# Designing a minibinder for a Cryobacterium DNA mismatch repair protein

The target was a DNA mismatch repair protein from Cryobacterium, possibly a single domain of it.

Target sequence: MTTLIAPIARIRGREFIPVRERLWRVVDPLGAVIGYLECHAGIDGERYSARRIVFAMRTRDLGVFCRIEDAIDCFR

Starting minibinder sequence: NQQEQEEEEQEEEDFRALMSIWRRLNMLLAELRRVRAAGGGSGAAAARAAFLRRRLPMLDLRFISIAEAQERRRRARRARQ

Predicted structure:
Amino acid sequence: MTTLIAPIARIRGREFIPVRERLWRVVDPLGAVIGYLECHAGIDGERYSARRIVFAMRTRDLGVFCRIEDAIDCFR
Amino acid sequence: NQQEQEEEEQEEEDFRALMSIWRRLNMLLAELRRVRAAGGGSGAAAARAAFLRRRLPMLDLRFISIAEAQERRRRARRARQ
Repeated sequence: MTTLIAPIARIRGREFIPVRERLWRVVDPLGAVIGYLECHAGIDGERYSARRIVFAMRTRDLGVFCRIEDAIDCFR
Repeated sequence: NQQEQEEEEQEEEDFRALMSIWRRLNMLLAELRRVRAAGGGSGAAAARAAFLRRRLPMLDLRFISIAEAQERRRRARRARQ
């Protein structure tokens, strides 16, 4: 299980750190957790959902996307 | 009314729980970065890093679970209005 830790990806000033298969913790440049990215695998292809931590510790669904790049852009 | 008051209390409980987990996530992440920077070649540092890597996902999943439950409750409340 610990051998399944994928490399940390740094994209557009954010770090995407694996939590488990198909789930990443998103961290800002100051090291604070700002959200989560999840990949949902299906027969019709992969879908990506983004959740950002917003005011009052709520999470806000920013959408579900077919392309990972679009989901990543939600954290800029 | 009583329903609105109970919902406000639940929101406060959710906020406190999410804030507590979020703070701990940030603290453990900072510690992991320090342990890796100080020399990941020692046995003690490697063991500490492995522990932190195991602990952090447990907190991530708890955070997400509470946040999803909060989202469901907020959705149900709006459907009543």

All structures and binding outcomes described here were predicted by computation, and none was measured.

## Variant 1

The binder received p.Trp22Met and p.Asp60Tyr. Trp22, on helix 1, had hydrogen-bonded to the backbone of target Val33 and rested against target Met57. Asp60, on helix 2, had touched target Val19, formed a salt bridge with target Arg25 and hydrogen-bonded to target Tyr36.

In the prediction, the pair appeared to compromise binding severely, so the starting design remained the template for further substitutions. No reliable bound arrangement emerged. Lost polar contacts were a plausible cause, but neither substitution could be blamed alone.

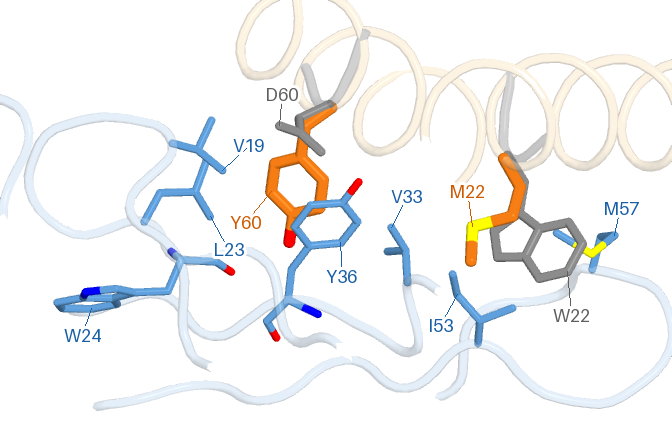
Substitutions p.Trp22Met and p.Asp60Tyr are overlaid on the template's pose, with old side chains gray, new ones orange and target residues, including Val33, Tyr36 and Met57, blue. Each close-up shows one of several predicted models, with close polar atoms joined by dashes; a bond that most other predictions lack is treated as absent in the text.

## Variant 2

Helix 2 received p.Glu68Asp and p.Arg74Tyr. Glu68 had formed a salt bridge with target Arg51, while Arg74 had lain against the similarly charged target Arg58.

As a result, predicted affinity was neither gained nor lost, and the template stayed. The shorter Asp68 kept the bridge, and Tyr74 only grazed target Arg58. Any relief of repulsion may have been offset by lost packing.

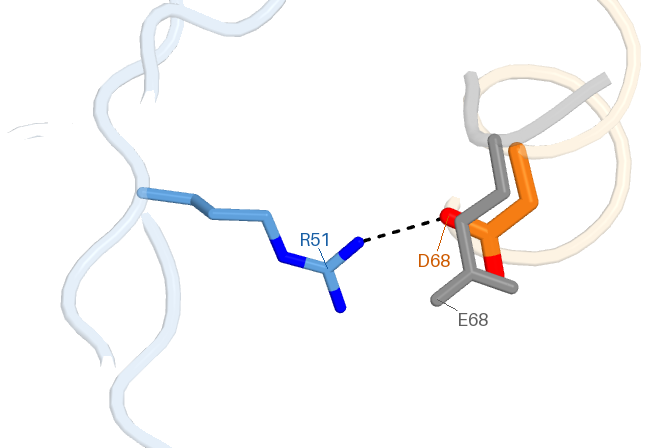
Substitution p.Glu68Asp is shown beside target Arg51.

## Variant 3

This variant combined p.Leu18Phe on helix 1 with p.Ala67Met on helix 2. Leu18 had contacted target Met57, and Ala67 target Thr59.

Modelled binding was preserved, and neither substitution was kept. Phe18 met target Ile53, and Met67 reached target Tyr36 and Thr59, while binder Phe63 lost contact with Thr59. The larger side chains seemed merely to redistribute the packing.

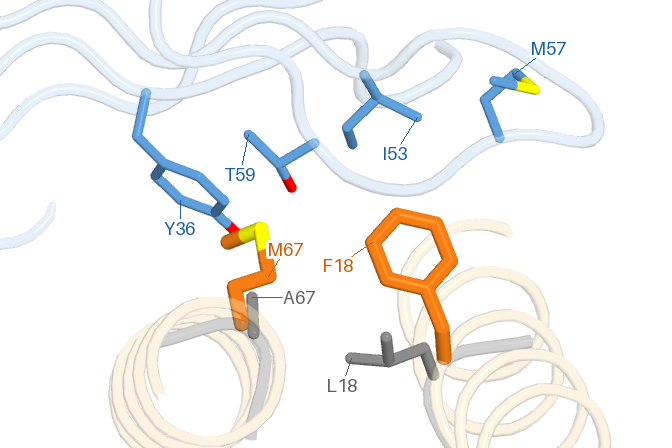
Substitutions p.Leu18Phe and p.Ala67Met are shown with target Tyr36, Ile53, Met57 and Thr59.

## Variant 4

Substitution p.Phe63Lys removed a helix 2 ring that had nestled among target Tyr36, Ile53, Met57 and Thr59.

Predicted affinity fell far below that of the template, which was retained. The binder could not be placed with confidence, probably because burying a charge in this largely nonpolar patch would cost lysine its favorable interactions with water.

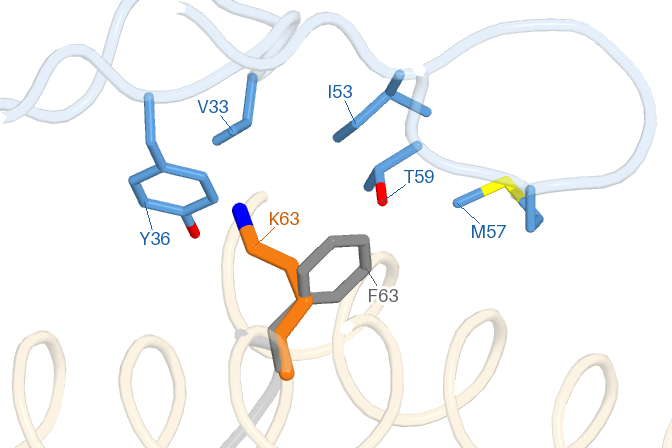
Substitution p.Phe63Lys is overlaid on the template's pose near target Tyr36, Ile53, Met57 and Thr59.

## Variant 5

Helix 2 received p.Pro57Asn and p.Phe63Ile. Binder Pro57 had only brushed target Val19 and Arg25, whereas Phe63 had covered the patch around target Ile53.

The pair appeared to compromise modelled binding severely and was discarded. Asn57 hydrogen-bonded to the backbone of target Val19, but Ile63 kept only target Tyr36 as a partner. Among other shifts, binder Glu68 lost its salt bridge. Poor filling of the patch was a likely cause, though this variant did not isolate it.

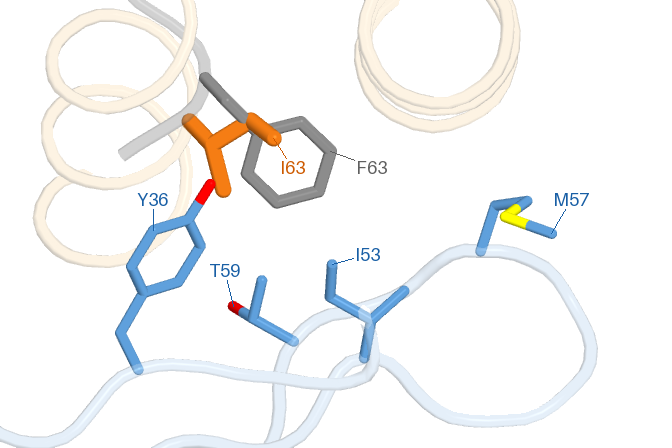
Substitution p.Phe63Ile is shown with target Tyr36, Ile53, Met57 and Thr59.

## Variant 6

Substitution p.Glu68Tyr replaced the binder carboxylate that had paired with target Arg51.

The change brought no clear gain or loss of predicted affinity and was not kept. Tyr68 lay against target Arg51 and hydrogen-bonded to target Glu38. Either these contacts compensated or the salt bridge had contributed little.

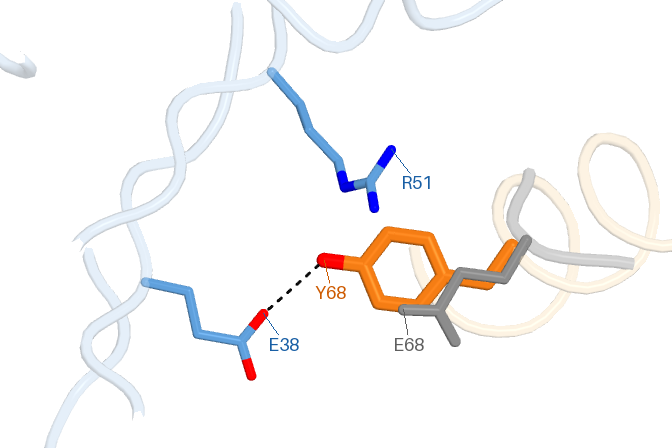
Substitution p.Glu68Tyr is shown with target Glu38 and Arg51.

## Variant 7

Here p.Trp22Val accompanied p.Arg53Glu. Trp22 had engaged target Met57 and the Val33 backbone, while binder Arg53, on helix 2, had no consistent partner.

Computed binding was preserved, and the template stayed. Val22 lost the hydrogen bond and only skimmed target Ile53, and binder Glu53 remained unengaged. Binder Leu25, Arg33 and Leu61 gained contacts with target Val33, Gly31 and Arg20, respectively, perhaps offsetting losses at binder positions 18, 22 and 68. The tryptophan thus seemed dispensable in this setting.

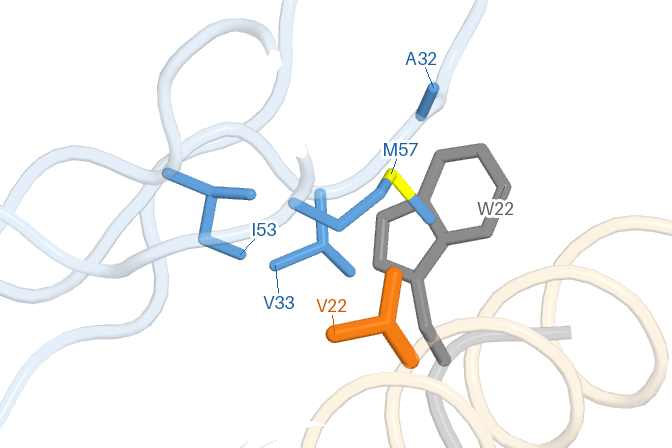
Substitution p.Trp22Val is shown with target Ala32, Val33, Ile53 and Met57.

## Variant 8

Substitution p.Arg33His altered a helix 1 residue that had lightly touched target Gly31.

Predicted affinity stayed level with the template, which was retained. His33 grazed target Glu15, and binder Leu61 gained contact with target Arg20. Both side chains at position 33 probably engaged too lightly to matter.

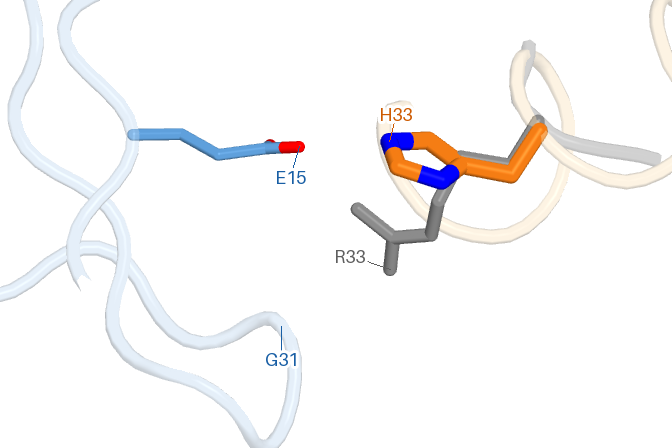
Substitution p.Arg33His is shown with target Glu15 and Gly31.

## Variant 9

Substitution p.Leu25Met altered a helix 1 residue that had lightly touched target Arg25, Val33 and Tyr36.

In the prediction, it appeared to boost binding, and this variant became the template. Met25 settled against target Val33, although binder Leu29 parted from target Arg25 and binder Phe63 from target Thr59. Flexible, unbranched methionine may have fitted this surface better than leucine.

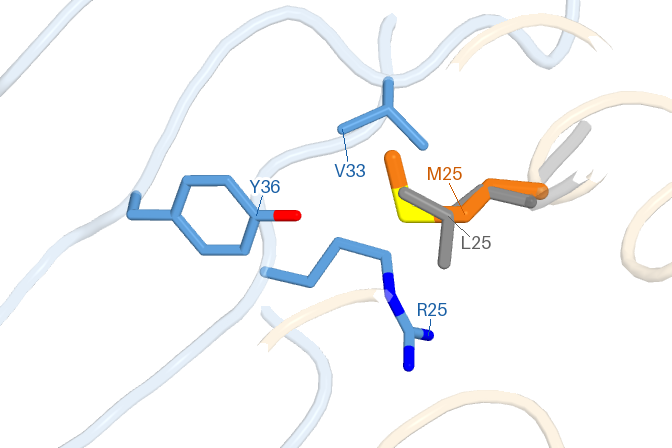
Substitution p.Leu25Met is shown with target Arg25, Val33 and Tyr36.

## Variant 10

The new template received p.Met19Phe and p.Asp60Leu. Met19, on helix 1, had leaned on target Met57. Asp60 had touched target Val19 and made polar bonds to target Arg25 and Tyr36.

As a result, much of the predicted affinity was lost, and the pair was dropped. No dependable complex emerged. Leucine could make neither polar bond, and both variants lacking Asp60 had fared badly. That suggested an important role for the aspartate, although each variant carried a second substitution.

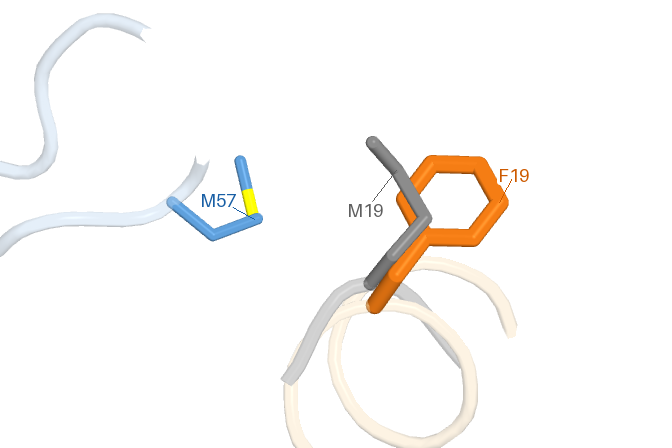
Substitution p.Met19Phe is overlaid on the template's pose beside target Met57.

## Variant 11

Substitution p.Met25Phe placed a ring where binder Met25 had contacted target Val33.

Modelled binding was greatly impaired, so Met25 stayed. Phe25 contacted target Arg25 and Val33, and binder Trp22 and Pro57 gained packing. However, binder Trp22 and Asn26 both lost their hydrogen bonds to the target Val33 backbone, and Asn26 left target Ala32. The rigid ring probably displaced its neighbors, and added packing did not repay the cost.

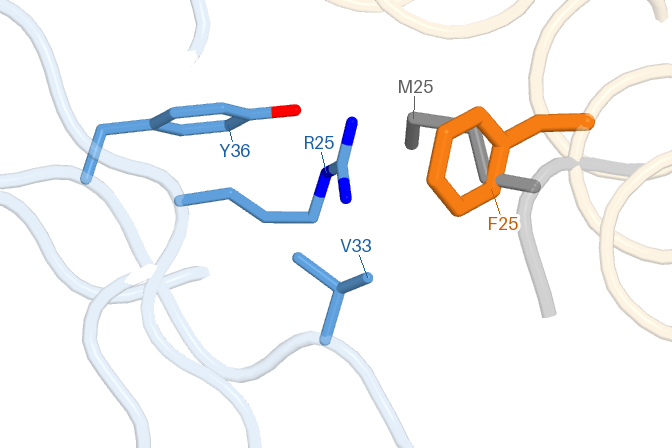
Substitution p.Met25Phe is shown with target Arg25, Val33 and Tyr36.

## Variant 12

Substitution p.Arg33Leu replaced an arginine that, in this template, had formed a salt bridge with target Glu15 and touched target Gly31.

Predicted affinity was retained, and the template was unchanged. Leu33 found no lasting contact, while binder Leu29 met target Val27. The bridge seemed to be worth little, as is common for charge pairs exposed to water.

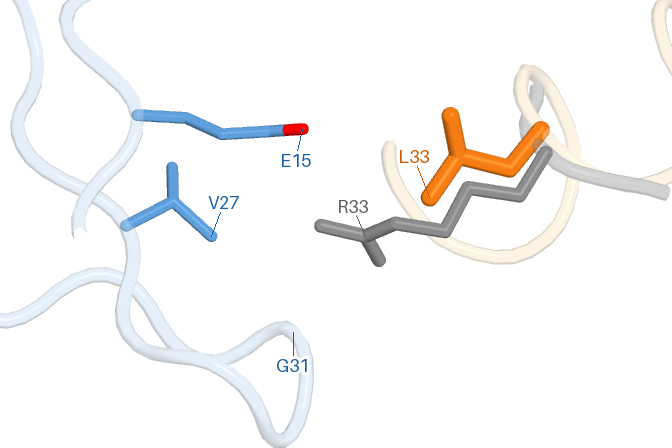
Substitution p.Arg33Leu is shown with target Glu15, Val27 and Gly31.

## Variant 13

Substitution p.Phe63Ile now came alone, replacing the ring that had lain against target Tyr36, Ile53 and Met57.

It appeared to compromise computed binding severely and was rejected. Ile63 reached only target Tyr36. Contacts shifted elsewhere, including a new salt bridge from binder Glu11 to target Arg58, without making up the loss. The smaller, branched side chain apparently could not span the patch.

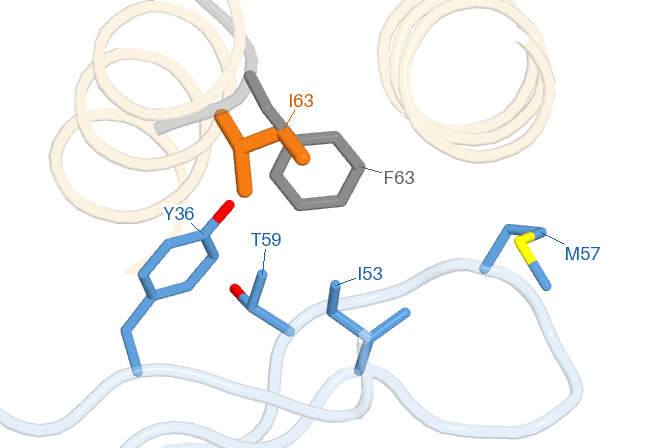
Substitution p.Phe63Ile is shown among target Tyr36, Ile53, Met57 and Thr59.

## Variant 14

This variant combined p.Leu18Ala with p.Ile64Leu. Leu18 had contacted target Met57, and Ile64, on helix 2, target Leu23 and Tyr36.

Predicted affinity improved over the template, and both substitutions were carried forward. Ala18 scarcely reached target Met57, while Leu64 kept the same partners. Binder Pro57 and Gln70 gained contacts with target Val19 and Arg58, respectively, and binder Met25 left target Val33. The helices may have seated better, but the contacts did not clearly explain the gain, and neither substitution could be credited alone.

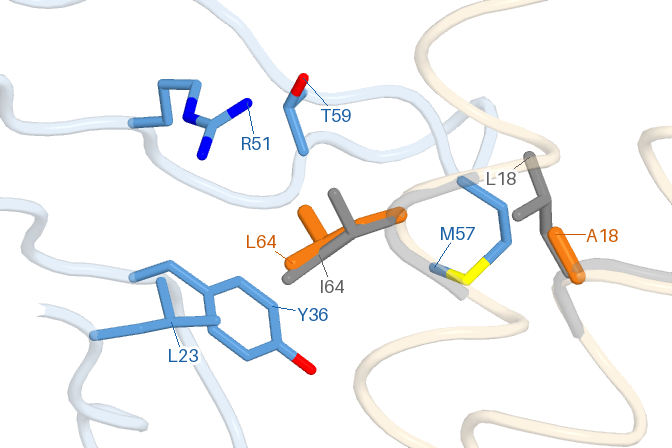
Substitutions p.Leu18Ala and p.Ile64Leu are shown with target residues including Leu23, Tyr36 and Met57.

## Variant 15

The new template received p.Phe15Leu and p.Gln70Phe. Phe15, on helix 1, had rested on target Ala56 and Met57, and Gln70, on helix 2, on target Arg58.

Predicted binding was impaired, and neither was kept. Leu15 made only glancing contacts, whereas Phe70 still met target Arg58, which also gained a salt bridge to binder Glu71. Weaker packing at position 15 was a plausible but unproven cause.

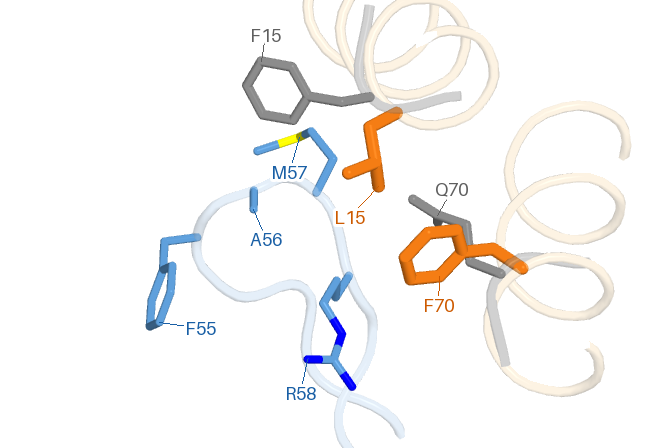
Substitutions p.Phe15Leu and p.Gln70Phe are shown with target Phe55, Ala56, Met57 and Arg58.

## Variant 16

Substitution p.Arg33Phe replaced the binder arginine that had paired with target Glu15.

As a result, computed affinity was neither gained nor lost, and the template stayed. Phe33 merely brushed target Glu15, Ile17 and Val27. With histidine, leucine and phenylalanine all tolerated, this position seemed peripheral.

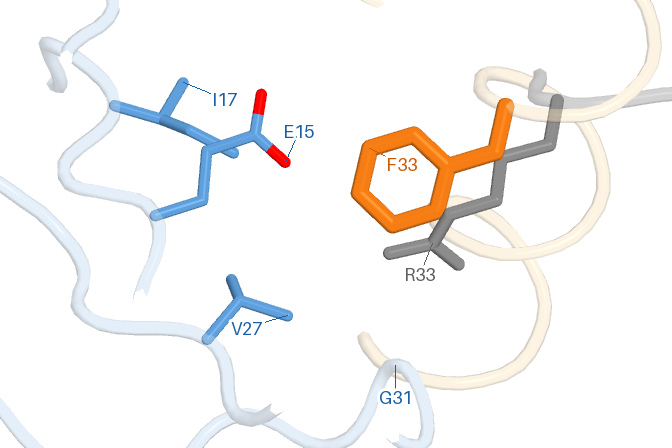
Substitution p.Arg33Phe is shown with target Glu15, Ile17, Val27 and Gly31.

## Variant 17

Substitution p.Phe63Leu replaced the ring that had contacted target Tyr36, Ile53 and Met57.

Modelled binding was greatly impaired, so Phe63 stayed. Leu63 hardly reached target Tyr36 and Ile53. Binder Met25 regained target Val33, but binder Arg33, Pro57 and Gln70 lost contacts. As with isoleucine, hydrophobicity seemed insufficient without the ring's size and flat shape.

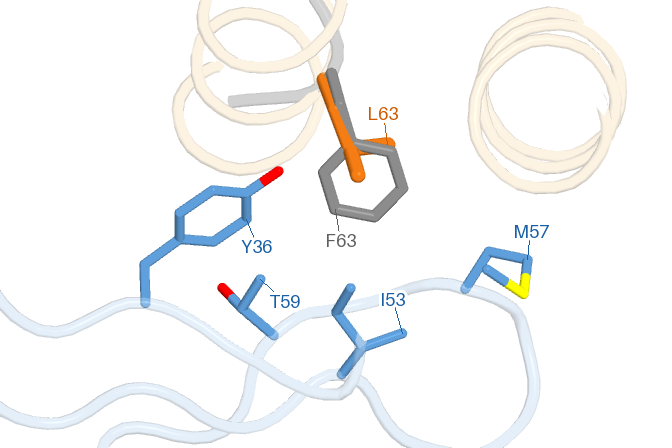
Substitution p.Phe63Leu is shown with target Tyr36, Ile53, Met57 and Thr59.

## What the predictions favored

The best design was variant 14, which differed from the start by p.Leu18Ala, p.Leu25Met and p.Ile64Leu and had a confidently predicted interface.

Final sequence: NQQEQEEEEQEEEDFRAAMSIWRRMNMLLAELRRVRAAGGGSGAAAARAAFLRRRLPMLDLRFLSIAEAQERRRRARRARQ

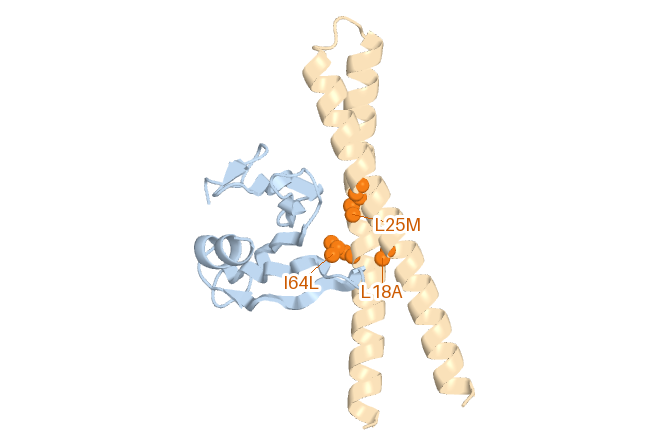
The final complex is shown with the target pale blue, the binder pale orange and side chains that differ from the start as orange spheres.

The predictions most clearly favored phenylalanine at binder position 63, spanning target Tyr36, Ile53 and Met57. They also supported binder Asp60 facing target Arg25 and Tyr36, and binder Phe15 and Met19 around target Met57, although that evidence came from paired substitutions.

At binder position 25, flexible methionine was preferred, alongside hydrogen bonds from binder Trp22 and Asn26 to the target Val33 backbone. Trp22 was replaceable in one pairing, and Asn26 was never varied. A small Ala18 and a nonpolar Leu64 were favored together. Binder positions 33 and 68 tolerated the loss of their salt bridges.

The predictions argued against charged or smaller aliphatic side chains at position 63, a bulky ring at position 25 and, less certainly, removing the carboxylate at position 60 or the ring at position 15.